Mutational analysis of a minibinder against an alphaproteobacterial flavin reductase-like protein

A binder for this site had to accommodate charged, polar and nonpolar groups lying close together. The target, a flavin reductase-like, FMN-binding protein from Alphaproteobacteria (possibly one domain of it), presented several arginines and an aspartate alongside aliphatic side chains, tyrosine rings and accessible backbone. Covering such a surface displaces water from polar groups, a cost that is repaid only if they find suitable new partners. All structures and effects on binding described here came from computation, and none was measured.

Target sequence: MPFDDRAFRKALGCFASGVTVITTLDAAQRPVGVTVSAFSSLSLDPPMVLFCLGKSTSNLEAFRQGPVSISILAEGQQDLSIRFASRGVDKFAGLEMDTAPGGVPAPKDVLARLDCVITQTIEGGDHLIVLCAVEDLITRTGGQPLVYFRGSYTQVGVLPV

Starting minibinder, 83 residues: MKKVETLEAYRVETDNGEKIIVLIKAEGLVRSFTVSEEVYLAALKKVGIDPKDVEVVEYDDRNLPVGHVNEEKEKRRLDSFLR

Backbone model:
Amino acid sequence: MPFDDRAFRKALGCFASGVTVITTLDAAQRPVGVTVSAFSSLSLDPPMVLFCLGKSTSNLEAFRQGPVSISILAEGQQDLSIRFASRGVDKFAGLEMDTAPGGVPAPKDVLARLDCVITQTIEGGDHLIVLCAVEDLITRTGGQPLVYFRGSYTQVGVLPV
Amino acid sequence: MKKVETLEAYRVETDNGEKIIVLIKAEGLVRSFTVSEEVYLAALKKVGIDPKDVEVVEYDDRNLPVGHVNEEKEKRRLDSFLR
């Protein structure tokens, strides 16, 4: 390879993104969740999105089927992002959550939430591509996104009026 | 000096080595800083927190990789926030 993993991640980090927290229930109906920046729109008709999960993600099997809620985080919600990117802790401890369809827990006060059903998973190297049909959505009227750029949290700049 | 309400710490591998993500709530503001262990320990001392009272949790960087950390910038951000 003419580049290493560090160079690859540096190049990918130039593509500024939002941050999502993706939640569902495992086979025992326990809440599971994960932070993901590899999220994309996919289709308008039917309405579809996708996200990518590393294959070593804890509770990966819960993300292969069933209902899922995708929360697009707002500015100031880096605590949710960090918590759902961690391992070995109860990520939901002490959090007040909304209930999305299928009993799925979802973070409050996010910029937007997509309530989805997983339709397919596709192998993509060391990640899965998870395809989702969007069944409902909620968008906050105002607010700014939590932005991820060059491996760090940031915000959008001042917009011209 | 801001009064720290909560402090959480996460161990993470970055493009320039292992770091600590310090997540601080102080005076109703929530901020995070990715710093060296030395800077993390100095910050705990500054705010009067015994390191043994903070569980350092592992961070999973596979779904949200942490890039190269500008250690001087992060240190300045942390010091400014705590002032």
């Amino acid at each position: 390879m003419p580049f290493d993993d560090r160079a690859f991640r540096k190049a990918l980090g130039c593509f500024a993104s939002g941050v999502t927290v993706i939640t569902t229930l495992d086979a025992a109906q326990r809440p599971v969740g994960v932070t993901v920046s590899a999220f994309s729109s996919l289709s308008l008709d039917p309405p579809m999105v996708l996200f990518c999960l590393g294959k070593s993600t804890s509770n990966l099997e819960a993300f292969r089927q069933g209902p899922v809620s995708i929360s697009i985080l707002a500015e100031g919600q880096q605590d949710l992002s960090i918590r759902f990117a961690s391992r070995g802790v109860d990520k939901f401890a002490g959090l007040e959550m909304d209930t999305a369809p299928g009993g799925v827990p979802a973070p409050k006060d996010v910029l937007a939430r997509l309530d989805c059903v997983i339709t397919q998973t596709i192998e993509g190297g060391d990640h899965l591509i998870v395809l989702c049909a969007v069944e409902d959505l909620i968008t906050r009227t105002g607010g700014q996104p939590l932005v991820y750029f060059r491996g760090s949290y940031t915000q959008v700049g001042v917009l011209p009026v | 000096m801001k009064k720290v309400e909560t402090l959480e710490a996460y161990r993470v591998e970055t493009d320039n080595g292992e770091k600590i993500i310090v997540l601080i709530k102080a005076e109703g503001l929530v901020r995070s800083f990715t710093v060296s262990e030395e800077v993390y320990l100095a910050a705990l001392k500054k705010v009067g927190i015994d390191p043994k009272d903070v569980e350092v949790v592992e961070y999973d960087d596979r779904n949200l990789p942490v890039g190269h950390v500008n250690e001087e910038k992060e240190k300045r951000r942390l010091d400014s926030f705590l002032r």

In the starting model, the binder's strands lay against a target helix bearing Gln78, Asp79, Ile82 and Arg83. A binder loop, from Val57 to Pro65, ran past target Arg87 and Ala85 toward Ser37, Tyr148 and Tyr153, while binder Asp15 met target Arg6 and Arg9. Each variant was made from, and compared with, the best design so far, termed the incumbent.

1. D60K and P65Y together were predicted to destabilize the complex severely. In the binder's loop, Asp60 had formed a salt bridge with target Arg87 and a backbone hydrogen bond with Ala85, while Pro65 had rested against target Arg9 and hydrogen-bonded through its backbone to Tyr148. The variant could not be placed reliably. Lysine may have been repelled by the arginine, and losing proline may have loosened the loop, but the pair did not separate these possibilities.

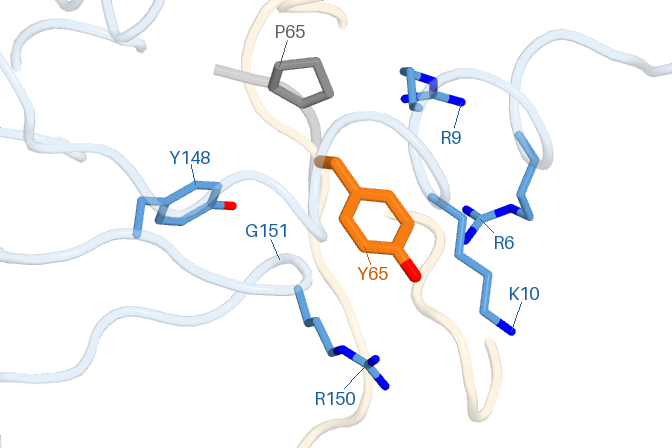
P65Y near target Arg6, Arg9 and Tyr148, with the old side chain in gray, the new one in orange and target residues in blue. The close-ups each come from a single predicted structure, whose polar contacts are dashed; the discussion ignores those that don't recur across predictions.

2. The calculation strongly disfavored N63L combined with L64W. Binder Asn63 had hydrogen-bonded to target Thr57 and the backbones of Ser37 and Gly54, and binder Leu64 had nestled among target Thr35, Ser37, Tyr148 and Tyr153. No dependable binding mode emerged. Leucine cannot reproduce the hydrogen bonds of an amide side chain, and tryptophan may have been too large for the neighboring space; either could have been responsible.

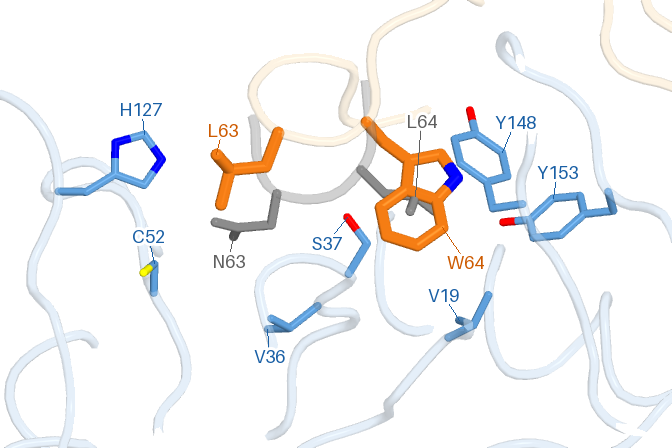
N63L and L64W with target Val36, Ser37, Tyr148 and Tyr153.

3. P65Y alone was predicted to destabilize the complex. Its placement was uncertain, so the fate of the proline's contacts with target Arg9 and Tyr148 could not be followed. Proline restricts backbone rotation and may have held the loop in a shape suited to the site. The penalty was smaller than in variant 1, suggesting that D60K had added to that loss.

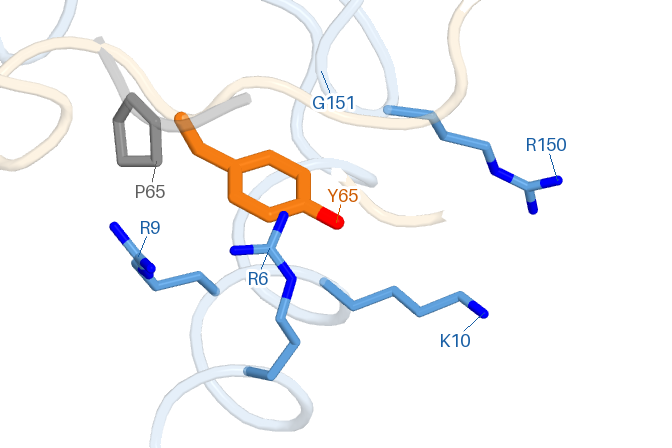
P65Y beside target Arg6, Arg9 and Lys10.

4. E8R with Y10F, both in the binder's first strand, was heavily disfavored by the calculation. Glu8 had formed a salt bridge with target Arg83, and Tyr10 had lain against target Ile82 and Ser86. The variant gave no trustworthy pose. One mutation introduced positive charge near an arginine and the other removed a hydroxyl from a contacting ring, but their shares of the loss were unresolved.

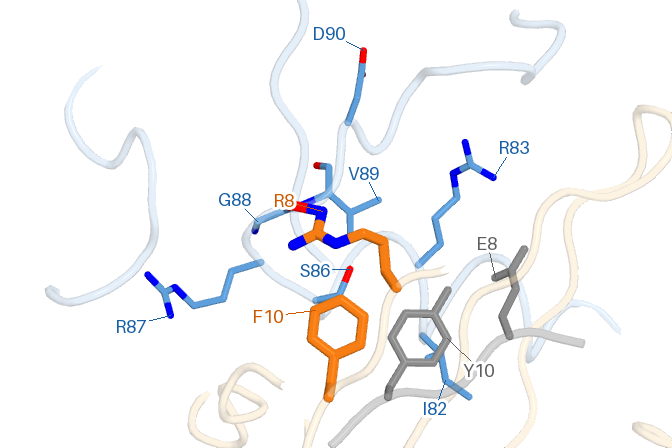
E8R and Y10F near target Ile82, Arg83 and Ser86.

5. Pairing E8W with E58Q destabilized the predicted complex. Binder Glu8 had been paired with target Arg83, and the loop residue Glu58 had made a backbone-to-backbone hydrogen bond with target Arg87. The new contacts could not be modelled with confidence. Both mutations removed negative charge near arginines, a plausible cause, although the bulk of tryptophan could also have mattered.

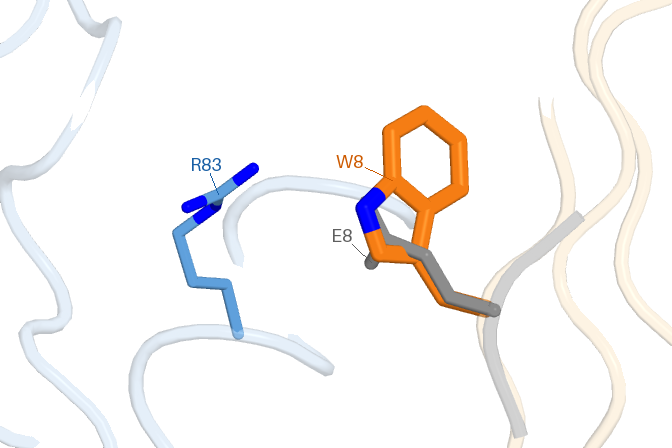
E8W near target Arg83, with the variant superimposed on the earlier design's pose.

6. K19M, in the binder's second strand, was predicted to stabilize the complex. Neither lysine nor methionine touched the target consistently, and elsewhere binder Glu8 lost its salt bridge with target Arg83 and binder Pro65 its contact with target Arg9. The contacts therefore did not explain the gain, though removing a positive charge may have suited the arginine-rich site. This variant became the incumbent, and Met19 was carried forward.

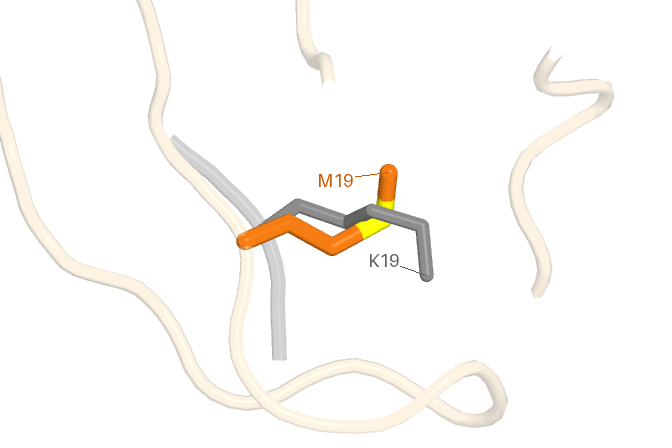
K19M, with no target residue near enough to be drawn.

7. A large destabilization was predicted for E8V with E58R. Binder Glu8 no longer had a steady partner in the incumbent, whereas Glu58 still hydrogen-bonded to the backbone of target Arg87. No reliable pose was obtained. Repulsion between the new arginine and Arg87 was a reasonable suspect, but an effect of the valine could not be excluded.

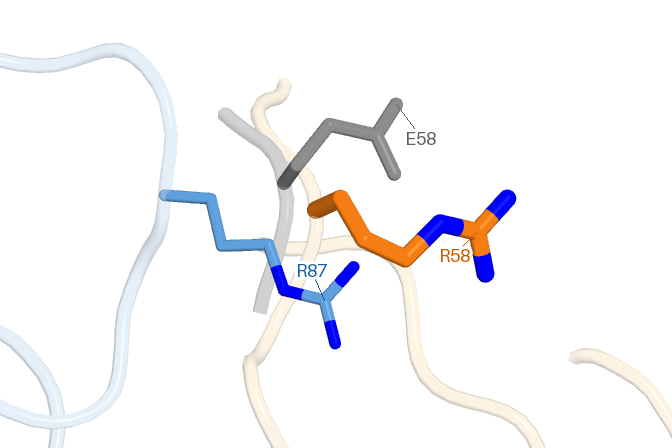
E58R next to target Arg87.

8. The calculation strongly disfavored L23Q. Leu23, in the binder's second strand, had packed against target Asp79, and with glutamine the binder's position became uncertain. Although Asp79 is charged, a polar neighbor was apparently no advantage here. Leucine may have supplied a close nonpolar fit against the helix or supported the binder's own sheet.

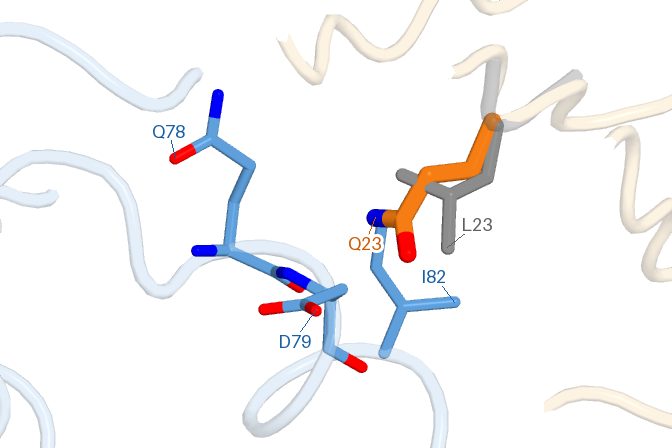
L23Q near target Gln78, Asp79 and Ile82, with the variant overlaid on the earlier design's pose.

9. L23V was predicted to destabilize the complex. Valine kept the contact with target Asp79 and added one with Ile82, and the contacts of binder Glu8 with target Arg83 and binder Pro65 with target Arg9 returned. However, binder Asn63 lost its packing against target Val36 and its backbone hydrogen bond with Ser37. The shorter side chain may have changed how the binder sat, although it was better tolerated than glutamine.

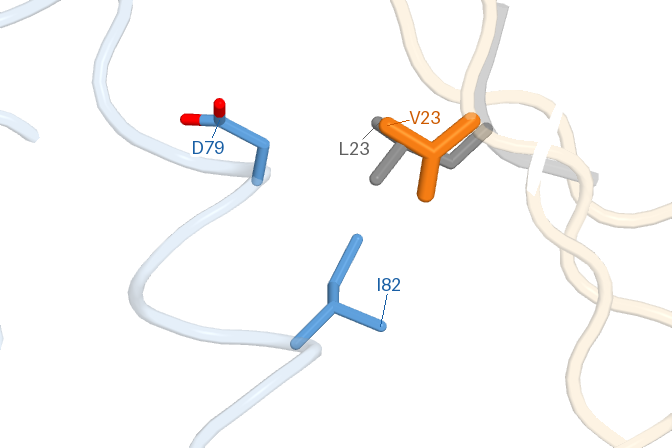
L23V against target Asp79 and Ile82.

10. E8Q left the predicted stability essentially unchanged, and the incumbent was retained. Neither glutamate nor glutamine at this binder position made a persistent target contact. The charge thus appeared dispensable in this background, which cast more suspicion on position 58 in variants 5 and 7 without clearing tryptophan or valine at position 8.

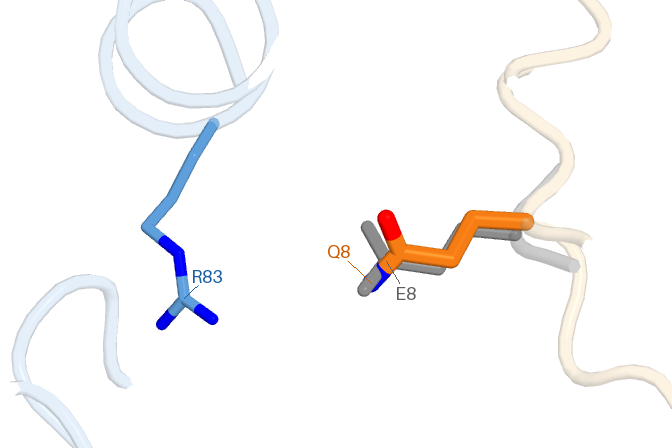
E8Q near target Arg83.

11. I21V was sharply disfavored by the calculation. Ile21, in the binder's second strand, had packed against target Ile82 in the starting model and still did so in the incumbent; the valine variant could not be positioned with confidence. Removing just one methylene group may have left a gap in this nonpolar patch or weakened the packing that shaped the binder.

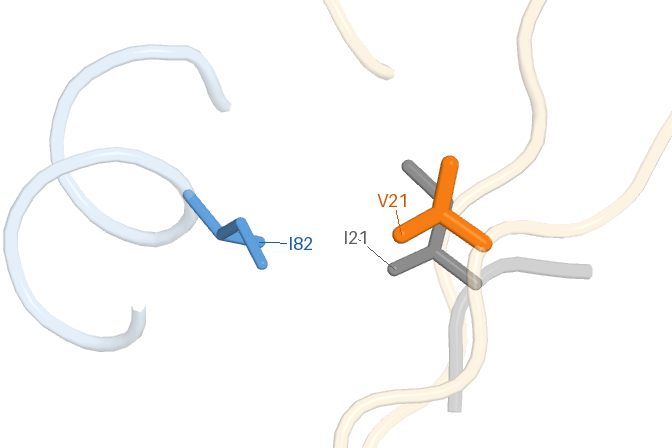
I21V opposite target Ile82.

12. For E58N, the prediction was a less stable complex. Asparagine preserved the binder's backbone hydrogen bond with target Arg87, so no lost contact accounted for the result. A longer-range attraction between glutamate and the arginine may have contributed, consistent with the losses in the earlier pairs that placed glutamine or arginine here.

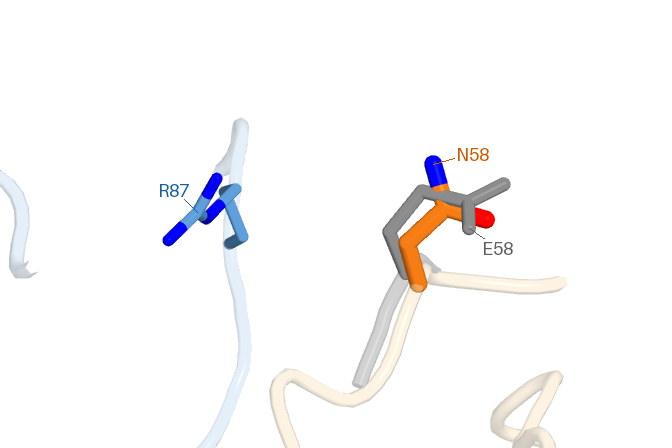
E58N beside target Arg87.

13. D60E together with L64F was predicted to destabilize the complex greatly. Binder Glu60 kept the contacts with target Ala85 and Arg87, and Phe64 retained leucine's partners while also reaching target Val19. Nearby, binder Glu58 gained packing against target Arg87, binder Arg62 lost packing against target Ser56 but gained a salt bridge with Asp126, and binder Asn63 shifted from target Val36 to Val34. The two larger side chains may have distorted the loop despite these new contacts, though neither could be blamed individually.

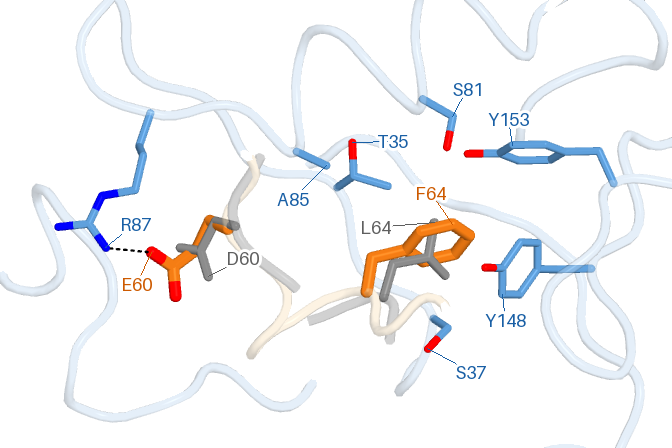
D60E and L64F with target Thr35, Ser37, Ala85, Arg87, Tyr148 and Tyr153.

14. The calculation disfavored N63R by a wide margin. Binder Asn63 had lain against target Val36 and hydrogen-bonded to Ser37, Gly54 and Thr57, whereas the arginine variant yielded no convincing pose. Arginine can donate hydrogen bonds, but it is much longer and charged. Together with variant 2, this suggested a position that depended on the compact geometry of a small amide.

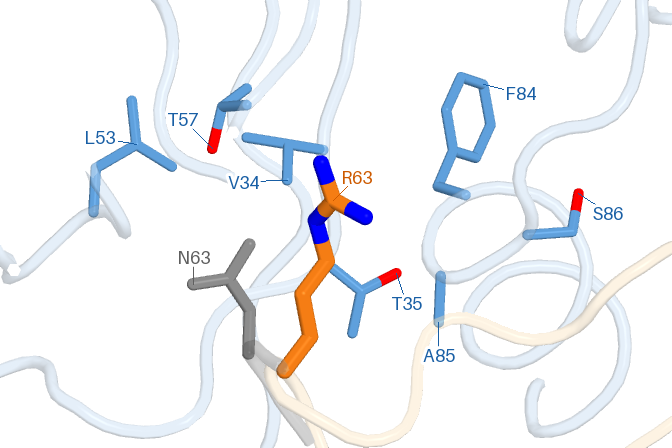
N63R among target Val34, Thr35, Leu53 and Thr57.

15. S32D combined with L64I was predicted to stabilize the complex. In the binder's third strand, Ser32 had only grazed target Ile82 and Tyr153, whereas aspartate packed against Ile82. Binder Ile64 kept leucine's partners and added target Val19. Binder Lys25 also gained a salt bridge with target Asp79, and binder Asn63 gained packing against target Val34 and a further hydrogen bond to Ser37. Phenylalanine had reached Val19 too, so isoleucine's compact shape may have mattered more than that contact, but the credit could not be divided between the mutations. Both entered the new incumbent.

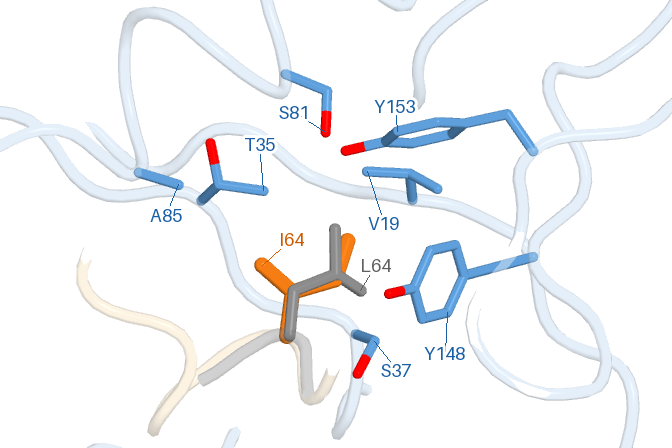
L64I surrounded by target Val19, Thr35, Ser37, Tyr148 and Tyr153.

16. The calculation favored H68E. Neither histidine nor glutamate at this binder loop position made a lasting target contact, so direct interactions offered no explanation. As with K19M, the binder became more negative, which may have complemented target arginines such as Arg6 from a distance. Glu68 was carried forward in the incumbent.

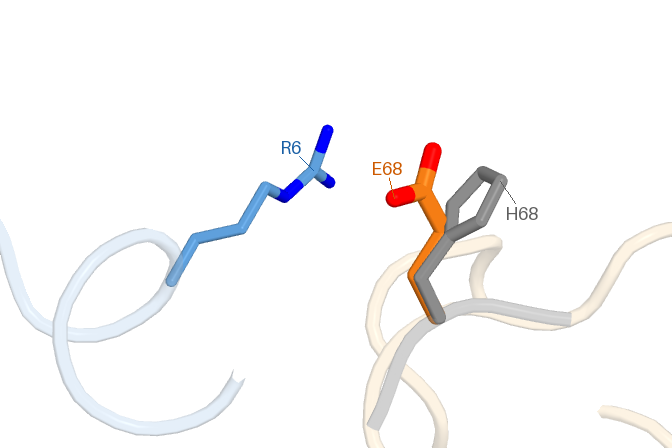
H68E in the vicinity of target Arg6.

17. L23V, introduced into this updated incumbent, was predicted to destabilize the complex. Valine again touched target Asp79 and Ile82, and binder Glu8 and Tyr10 gained contacts with target Arg83. However, binder Lys25 lost its packing and salt bridge with Asp79, and binder Asp32 lost contact with target Tyr153. In both backgrounds, shortening the leucine appeared to trade away more useful interactions than it gained.

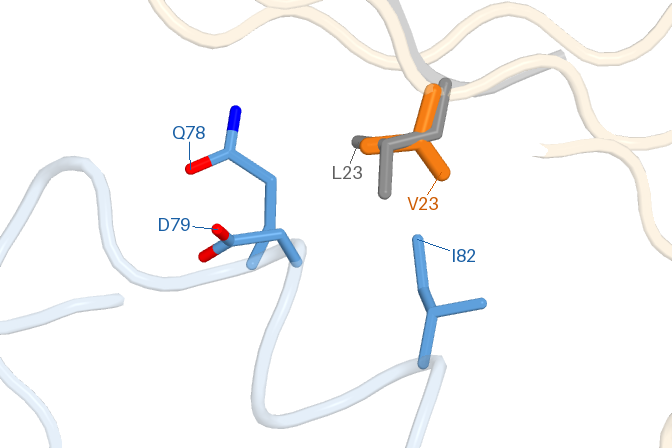
L23V near target Gln78, Asp79 and Ile82.

18. V35I, in the binder's third strand, was disfavored by the calculation. Neither side chain engaged the target steadily, yet binder Lys25 lost its packing and salt bridge with target Asp79, and binder Val30 no longer packed against target Gln78. The extra bulk may have shifted the binder's sheet and so disturbed the interface indirectly.

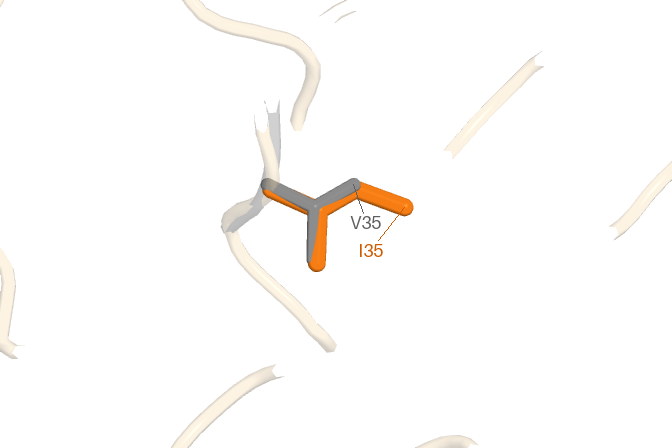
V35I, with no target residue close enough to be shown.

The best design overall was variant 16, carrying K19M, S32D, L64I and H68E. It was predicted to form a far more stable complex than the starting design, with a confidently modelled interface.

Final sequence: MKKVETLEAYRVETDNGEMIIVLIKAEGLVRDFTVSEEVYLAALKKVGIDPKDVEVVEYDDRNIPVGEVNEEKEKRRLDSFLR

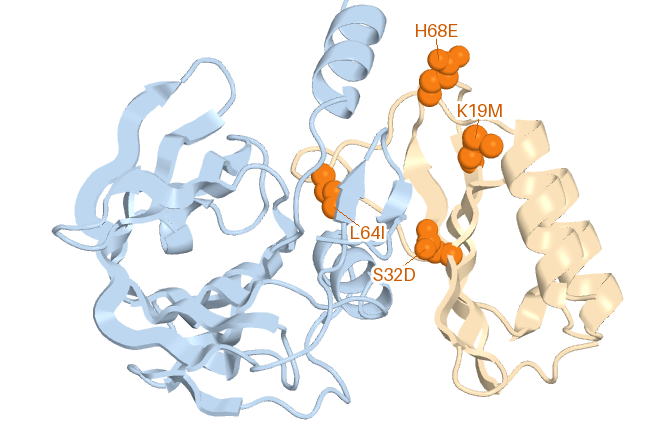
The final complex, with the target in pale blue, the binder in pale orange and side chains that differ from the start as orange spheres.

Taken together, the predictions favored a binder that held the target in two main regions. In the loop, they favored a small amide at binder position 63, hydrogen-bonding near target Gly54 and Thr57, a branched aliphatic residue at 64 against target Tyr148 and Tyr153, and proline at 65. Binder Glu58 and Asp60 were best left in place, acidic residues whose backbones paired with target Arg87 and Ala85. Along the target helix, the calculation preferred leucine at binder position 23 and isoleucine at 21, although the latter was not a steady contact in the final model. That model also placed binder Tyr10 on target Ile82, Lys25 on target Asp79, and Val30 and Asp32 on target Gln78, with binder Asp15 pairing with target Arg6 and Arg9; none of these was tested alone.

The predictions argued against shortening binder residues 21 or 23, making 23 polar, or enlarging 35, 63 or 65. Aromatic residues at 64 and positive charges near target Arg83 or Arg87 also appeared unfavorable, though only in paired mutations. Away from direct contact, the calculation favored methionine at 19 and glutamate at 68, possibly because a less positive binder suited this arginine-rich surface.